Biochemist: The target is 5-hydroxyisourate hydrolase from Pentapetalae: MKAEDRVSVIGGHLTATTVSDASVGKTSANPNPTRTRPPITTHVLDVSRGSPAAGIEVQLETWKGPEPRPLFGKSYTGGWAFLGSSTTNNDGRSGQLMSVVDDINPGIYRISFNTGKYCPSGFFPYVSIVFEIKETQKREHFHLPLLLSPFSFSTYRGS

The starting minibinder is: HHGGMSPEDEARDERREHLQFREHQLFVLMVLLADLIRDLQADNVMSEAKKQNLLAQARGLMREAQRYVREVQRQMAAL

Co-folded model of the target and the binder:
Amino acid sequence: MKAEDRVSVIGGHLTATTVSDASVGKTSANPNPTRTRPPITTHVLDVSRGSPAAGIEVQLETWKGPEPRPLFGKSYTGGWAFLGSSTTNNDGRSGQLMSVVDDINPGIYRISFNTGKYCPSGFFPYVSIVFEIKETQKREHFHLPLLLSPFSFSTYRGS
Amino acid sequence: HHGGMSPEDEARDERREHLQFREHQLFVLMVLLADLIRDLQADNVMSEAKKQNLLAQARGLMREAQRYVREVQRQMAAL
Repeated sequence: MKAEDRVSVIGGHLTATTVSDASVGKTSANPNPTRTRPPITTHVLDVSRGSPAAGIEVQLETWKGPEPRPLFGKSYTGGWAFLGSSTTNNDGRSGQLMSVVDDINPGIYRISFNTGKYCPSGFFPYVSIVFEIKETQKREHFHLPLLLSPFSFSTYRGS
Repeated sequence: HHGGMSPEDEARDERREHLQFREHQLFVLMVLLADLIRDLQADNVMSEAKKQNLLAQARGLMREAQRYVREVQRQMAAL
């Protein structure tokens, strides 16, 4: 990509971010008085379009293998137990990926995104993110978004 | 505990979640800008005039992104 194109793309994303900030105001007193959500949630943004990514299949698993955690570099034929799956809606948010509970079981989790189906010309056949929830965090909320471009992605832990 | 969270607490959590998302977006943009600036500084093919123009634009965008990060962080601290 030429340097002037990189400047234009970055400038466009920065403008889109500031417009989104301007539209997000504290205008509602309390529109959702009884919001109960699963302990693990996600949100997929299509960075190249500046929009939510609808229609992405998402899967959540937890580690139940013979070791306390999957060993880096070791191939396993099993050990990951399915918790749930969903497809992102028009706001780029998945449905429920696990039961709504007060205390999430501590352990190792894997969230996976069918990025190859969403962007067949992109670099990523799918994206999987492995993360740990510790005993001291069992009452926390874990928001794990995916910011997706054809040749790049990022994630972070929100709350 | 789940049963102890008020509707106001839930709204605050959603706003924090949104602000954290915006902060991360801005950090990603700043990494891309830092890489662009580094590539421009190392470029020895384009004219010096074009290089300096693009550097000025990229540095301007960096300053703007940094300003927005500080504002987002201020809003999160006020929650």

Structural biologist: Every structure and binding outcome here is computed rather than measured.

Biochemist: The first candidate is L32H, in the binder's first helix. The starting design has no reliable placement on the target, so Leu32 has no contacts to describe. Is it true that the edit would impair predicted recognition?

Structural biologist: No, predicted recognition improves greatly, making this the best design so far. His32 rests against target Ile10 and Ser48 and hydrogen-bonds to the backbone of Val47 and Ser48. A compact polar ring probably suits this exposed backbone, to which a leucine side chain cannot hydrogen-bond.

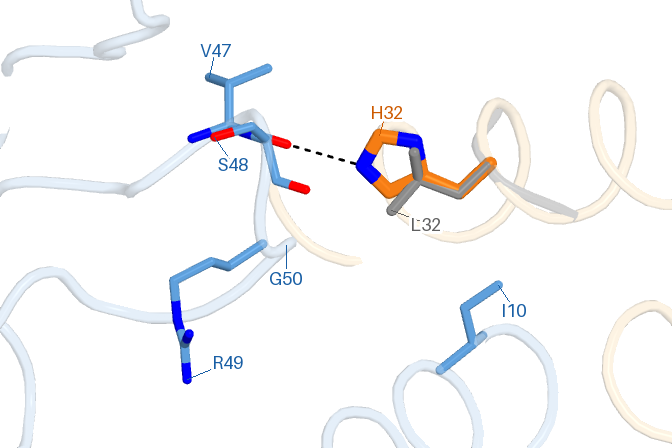
L32H near target Ile10, Val47 and Ser48, with the old binder laid onto the new pose, the old side chain gray, the new one orange and target residues blue. Throughout, dashed lines are the polar contacts of just the one model drawn; the discussion ignores those that don't recur across predictions.

Biochemist: Binder Gln25, in the same helix, hydrogen-bonds to target Thr17 and the Gly50 backbone while lying against Leu45 and Gly50. With Q25V, would the modelled binder hold on more firmly?

Structural biologist: No, less firmly in the prediction. Val25 touches target Leu147 instead, and the binder shifts, gaining salt bridges to target Arg37 and Arg93 but losing hydrogen bonds to Thr36. Glutamine's reach and amide may help set the helix's position.

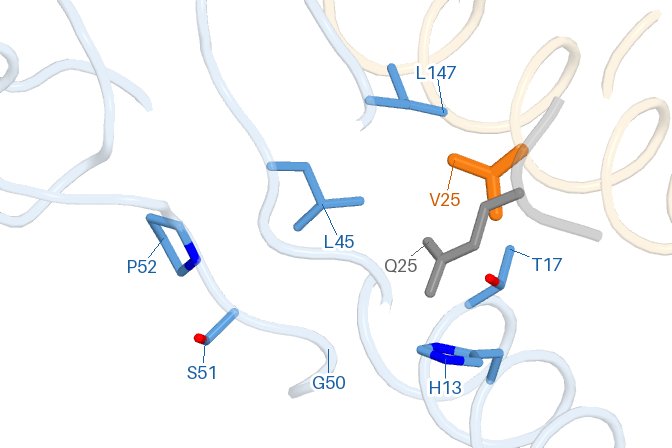
Q25V with target Thr17, Leu45, Gly50 and Leu147.

Biochemist: Is H32I likely to reinforce the interaction? It replaces the histidine bonded to the backbone of target Val47 and Ser48.

Structural biologist: No, it is expected to undermine it severely, and the binder has no dependable placement. Like leucine, isoleucine offers only hydrocarbon, which suggests that this position needs a hydrogen-bonding group.

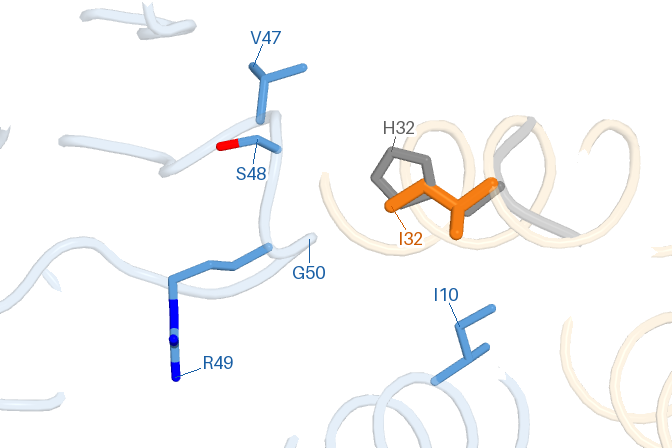
H32I laid onto the earlier design's pose, beside target Ile10, Val47 and Ser48.

Biochemist: Q25R puts arginine in place of the glutamine linking target Thr17 and Gly50. Suppose I say that impairs predicted recognition. True?

Structural biologist: True, and the predicted loss is large. No convincing bound arrangement emerges. Arginine can donate hydrogen bonds, but its extra length and positive charge may fit poorly where a neutral amide sits.

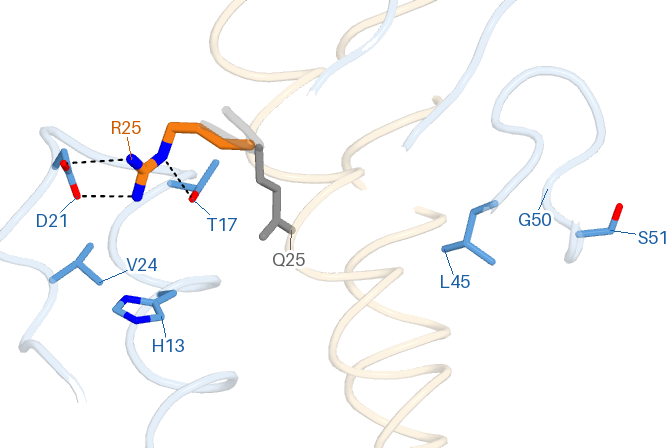
Q25R with target Thr17, Asp21, Leu45 and Gly50.

Biochemist: Q25T offers a hydroxyl in place of that amide between target Thr17 and Gly50. Would the predicted grip be firmer?

Structural biologist: No, it is predicted to be far weaker. Thr25 only grazes target Thr17 and Leu147. The binder moves, its His24 gaining a hydrogen bond to target Ser154 while its Glu10 and Glu14 lose contacts with target Thr36 and Arg37. Threonine is probably too short to span the site.

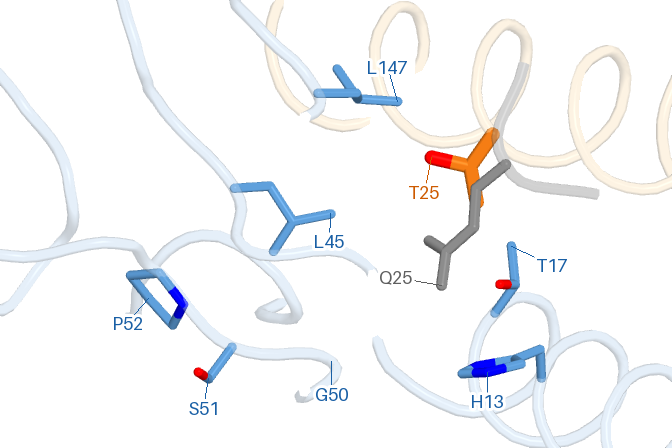
Q25T with target Thr17, Gly50 and Leu147.

Biochemist: Is Q25H, with a polar ring replacing the same link to target Thr17 and Gly50, likely to strengthen the interaction?

Structural biologist: No, the computed interaction is much poorer, with no trustworthy placement. The rigid ring presumably cannot reproduce glutamine's hydrogen-bond geometry. The best design so far still carries only L32H.

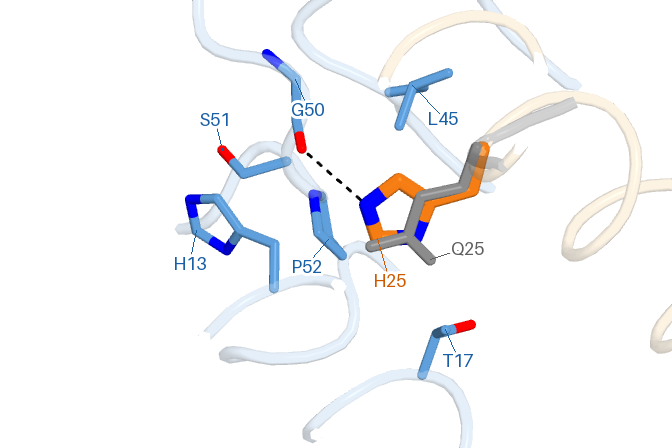
Q25H with target Thr17, Leu45 and Gly50.

Biochemist: Now F21I/A65P. Binder Phe21, in the first helix, nestles against target His43, Val44, Leu45 and Pro52, while binder Ala65, in the second, touches target Leu14. Would the pair impair modelled recognition?

Structural biologist: Yes, modelled recognition suffers badly, and the binder finds no clear seat. Losing the aromatic ring could spoil the packing, and proline could distort the second helix, but this candidate cannot separate the two.

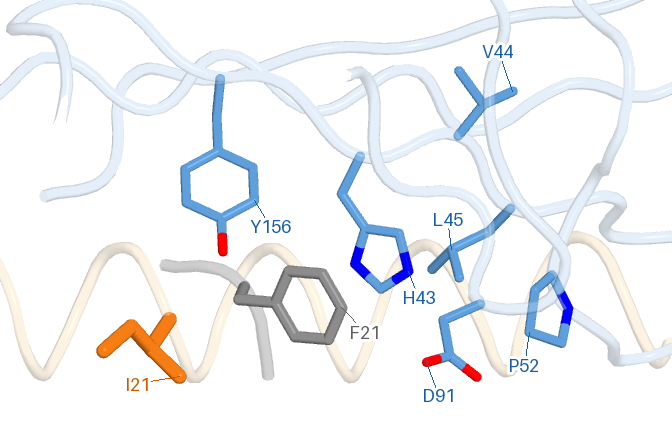
F21I, from F21I/A65P, with target His43, Val44, Leu45 and Pro52.

Biochemist: With F21I alone, changing only the ring that meets those four target residues, would the binder be expected to hold more firmly than the best design so far?

Structural biologist: No, far less firmly by prediction, again without a reliable placement. F21I is therefore enough to do the damage, although the proline's own effect remains unknown. A short, branched side chain probably cannot cover this broad patch.

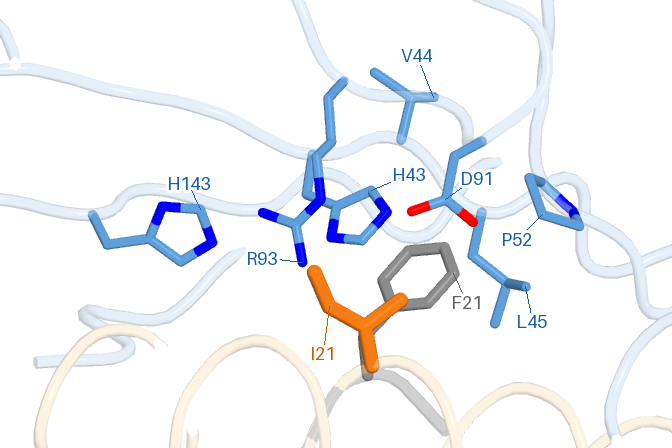
F21I laid onto the earlier design's pose, beside target His43, Val44, Leu45 and Pro52.

Biochemist: Binder Pro7, early in the first helix, just brushes target Pro33, and binder Met46, in the connecting loop, just brushes target Ala3. Is P7F/M46I likely to reinforce the interaction?

Structural biologist: No, it is predicted to weaken it greatly, leaving no credible bound arrangement. Such faint original contacts don't explain that, and neither edit can be singled out.

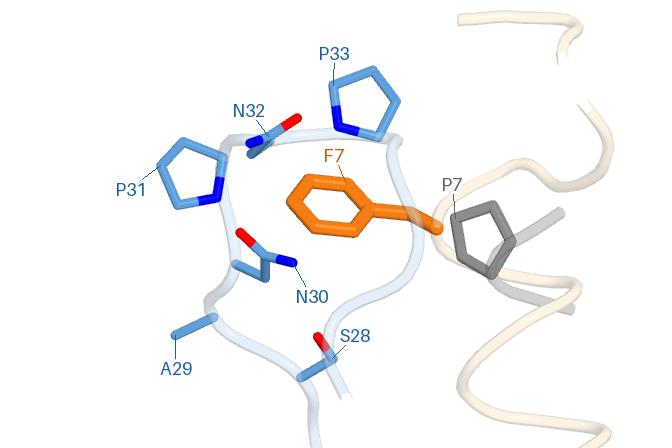
P7F, from P7F/M46I, with the target stretch from Ser28 to Pro33.

Biochemist: Binder Arg22, in the first helix, leans on target Thr17 and forms a salt bridge with Asp21. R22A would impair predicted recognition: true?

Structural biologist: True, predicted recognition declines. Ala22 scarcely reaches target Thr17, and the binder shifts, gaining contacts with target Ser159 and Arg93 while losing others with Thr36 and Arg37. The long, charged side chain probably helps position the helix, and it stays.

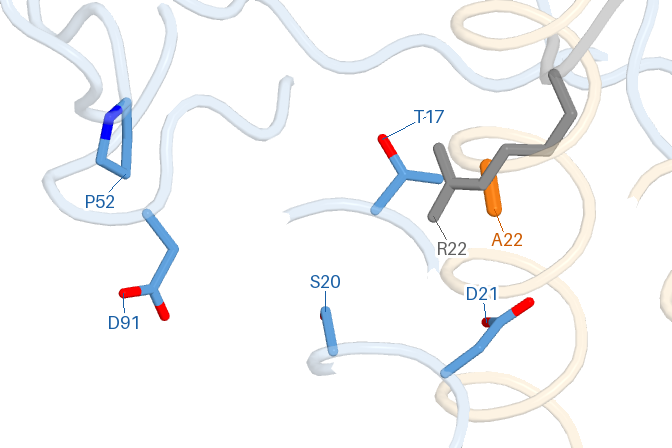
R22A with target Thr17, Ser20 and Asp21.

Biochemist: E14V/H24I changes two first-helix residues. Glu14 lies against target Arg37, and His24 touches target Leu147 and Tyr156, hydrogen-bonding to the latter. Would the modelled hold be firmer?

Structural biologist: Yes, it is predicted to be firmer, and both edits join the best design so far. Val14 still meets target Arg37, and Ile24 keeps both neighbours without the hydrogen bond. Nonpolar packing may suit those surfaces, including the arginine's hydrocarbon stem, but the gain belongs to the pair.

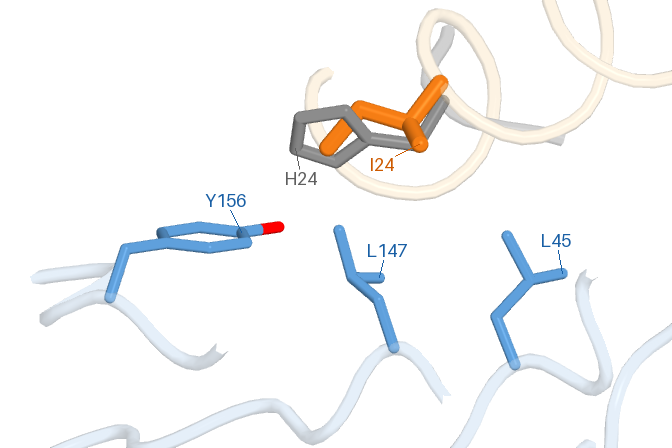
H24I, from E14V/H24I, with target Leu45, Leu147 and Tyr156.

Biochemist: Binder His18, also in the first helix, hydrogen-bonds to target Asp21. Is H18D likely to reinforce the interaction?

Structural biologist: Yes, the predicted interaction is stronger, so the edit is carried forward. Asp18 forms a salt bridge with target Arg93. That charge pairing seems to outweigh two losses: binder Glu10's salt bridge with target Arg37, and binder Glu17's hydrogen bond to target Ser159.

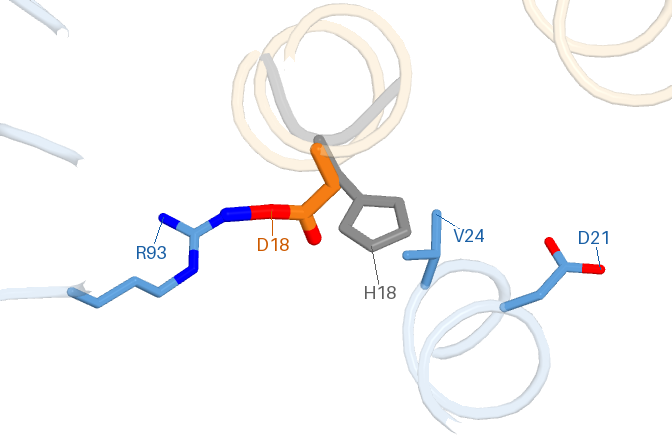
H18D with target Asp21, Val24 and Arg93.

Biochemist: In the binder's second helix, Tyr68 rests on target Leu14 and Thr18. Is it true that Y68Q would impair computed recognition?

Structural biologist: No, computed recognition improves, giving a new best design so far. Gln68 hydrogen-bonds to the backbone of target Leu14. Binder Glu17 gains a salt bridge with target Arg93, binder Arg22 bonds to the target His13 backbone, and binder Leu29 takes over from His32 against target Ile10. The slimmer amide may let both helices settle better.

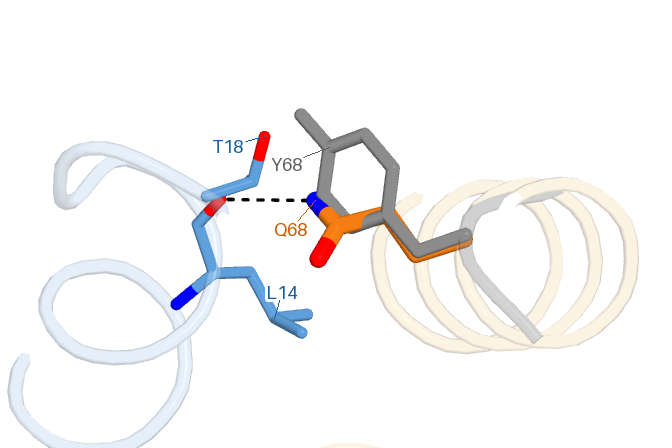
Y68Q with target Leu14 and Thr18.

Biochemist: Binder His32 now bonds to the target Val47 backbone and touches Ser48. Would H32Y give a firmer predicted hold?

Structural biologist: No, a looser one is predicted, so histidine stays. Tyr32 bonds to the backbone of both target Val47 and Ser48, but binder Leu29 loses its packing against target Ile10 and Leu14. The larger ring may gain its extra bond at the expense of the neighbouring fit.

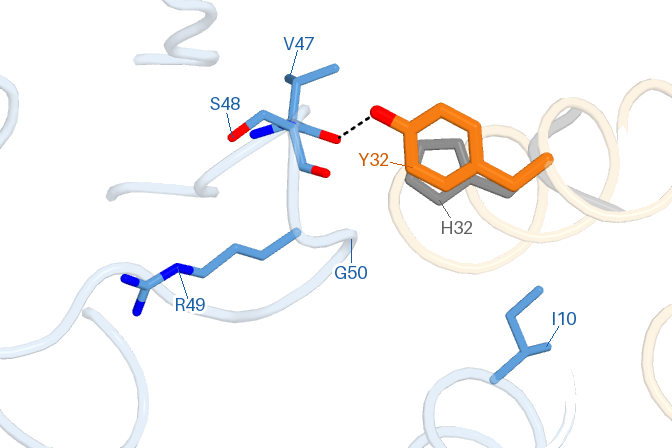
H32Y with target Ile10, Val47 and Ser48.

Biochemist: Binder Ser6, in the loop before the first helix, makes no lasting contact with the target. Would S6T impair predicted recognition?

Structural biologist: No, predicted recognition stays about the same, and the edit isn't kept. Thr6 has no consistent partner either, as seems reasonable for a conservative change outside the interface.

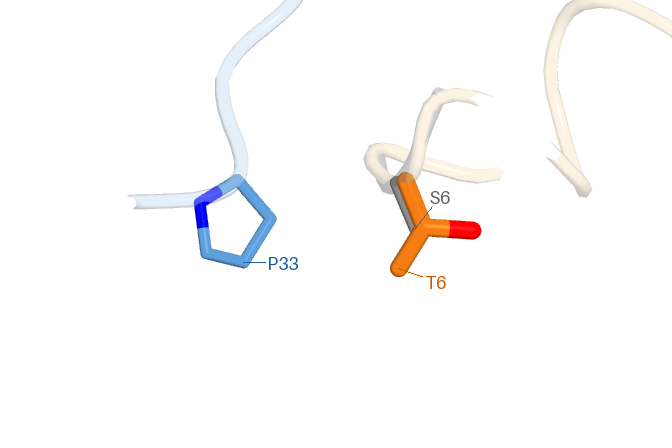
S6T with target Pro33.

Biochemist: F21M puts a flexible chain in place of the binder's ring against target His43, Val44, Leu45 and Pro52. Is that likely to reinforce the interaction?

Structural biologist: No, it is expected to undermine it greatly. Met21 keeps target His43 and Leu45 but trades Val44 and Pro52 for Pro145 and Leu147, and its backbone hydrogen-bonds to Tyr156. Together with isoleucine, this suggests that the patch needs a broad, flat ring as well as hydrophobicity.

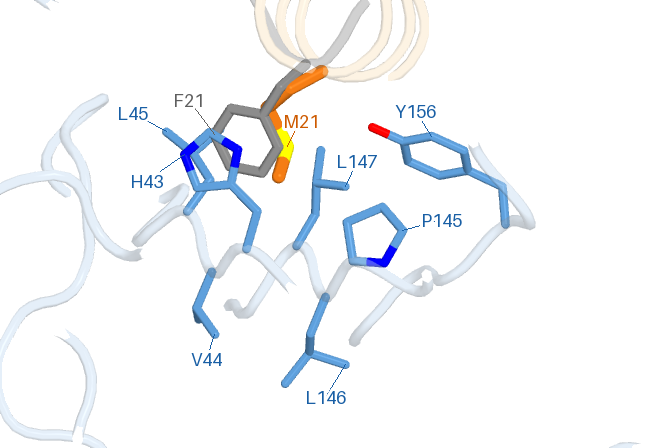
F21M with target His43, Leu45, Pro145, Leu147 and Tyr156.

Biochemist: Which design ranks best overall?

Structural biologist: The one carrying E14V/H18D/H24I/L32H/Y68Q, which ranks far above the start and has a confidently predicted interface: HHGGMSPEDEARDVRREDLQFREIQLFVLMVHLADLIRDLQADNVMSEAKKQNLLAQARGLMREAQRQVREVQRQMAAL

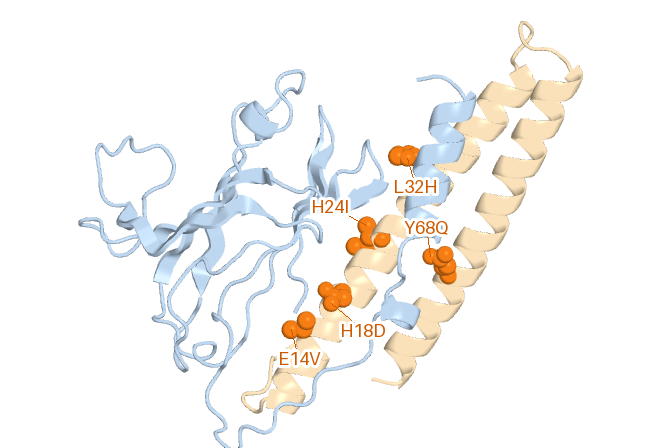
The whole final complex, with the target pale blue, the binder pale orange and side chains that differ from the start as orange spheres.

Biochemist: So what does this target want from a binder?

Structural biologist: The predictions favor three anchors on the binder's first helix. Phe21 lays an aromatic ring on target His43, Val44, Leu45 and Pro52. Gln25 extends a neutral amide to the target Gly50 backbone, and His32 offers a compact polar ring to the target Val47 backbone.

Around these, they favor an acid at binder position 18 facing target Arg93, and Arg22 and Gln68 reaching the backbone of target His13 and Leu14. Binder Val14 and Ile24 are favored as a nonpolar pair. In the final model, binder Leu29, Leu33, Leu36 and Leu61 also cover the target's helical surface around Val7, Ile10 and Leu14, though no candidate tests them.

The predictions argue against isoleucine or methionine at binder position 21; valine, threonine, arginine or histidine at 25; alanine at 22; leucine, isoleucine or the bulkier tyrosine at 32; and the pair P7F/M46I. They appear to reward an added hydrogen bond most when the packing around it is preserved.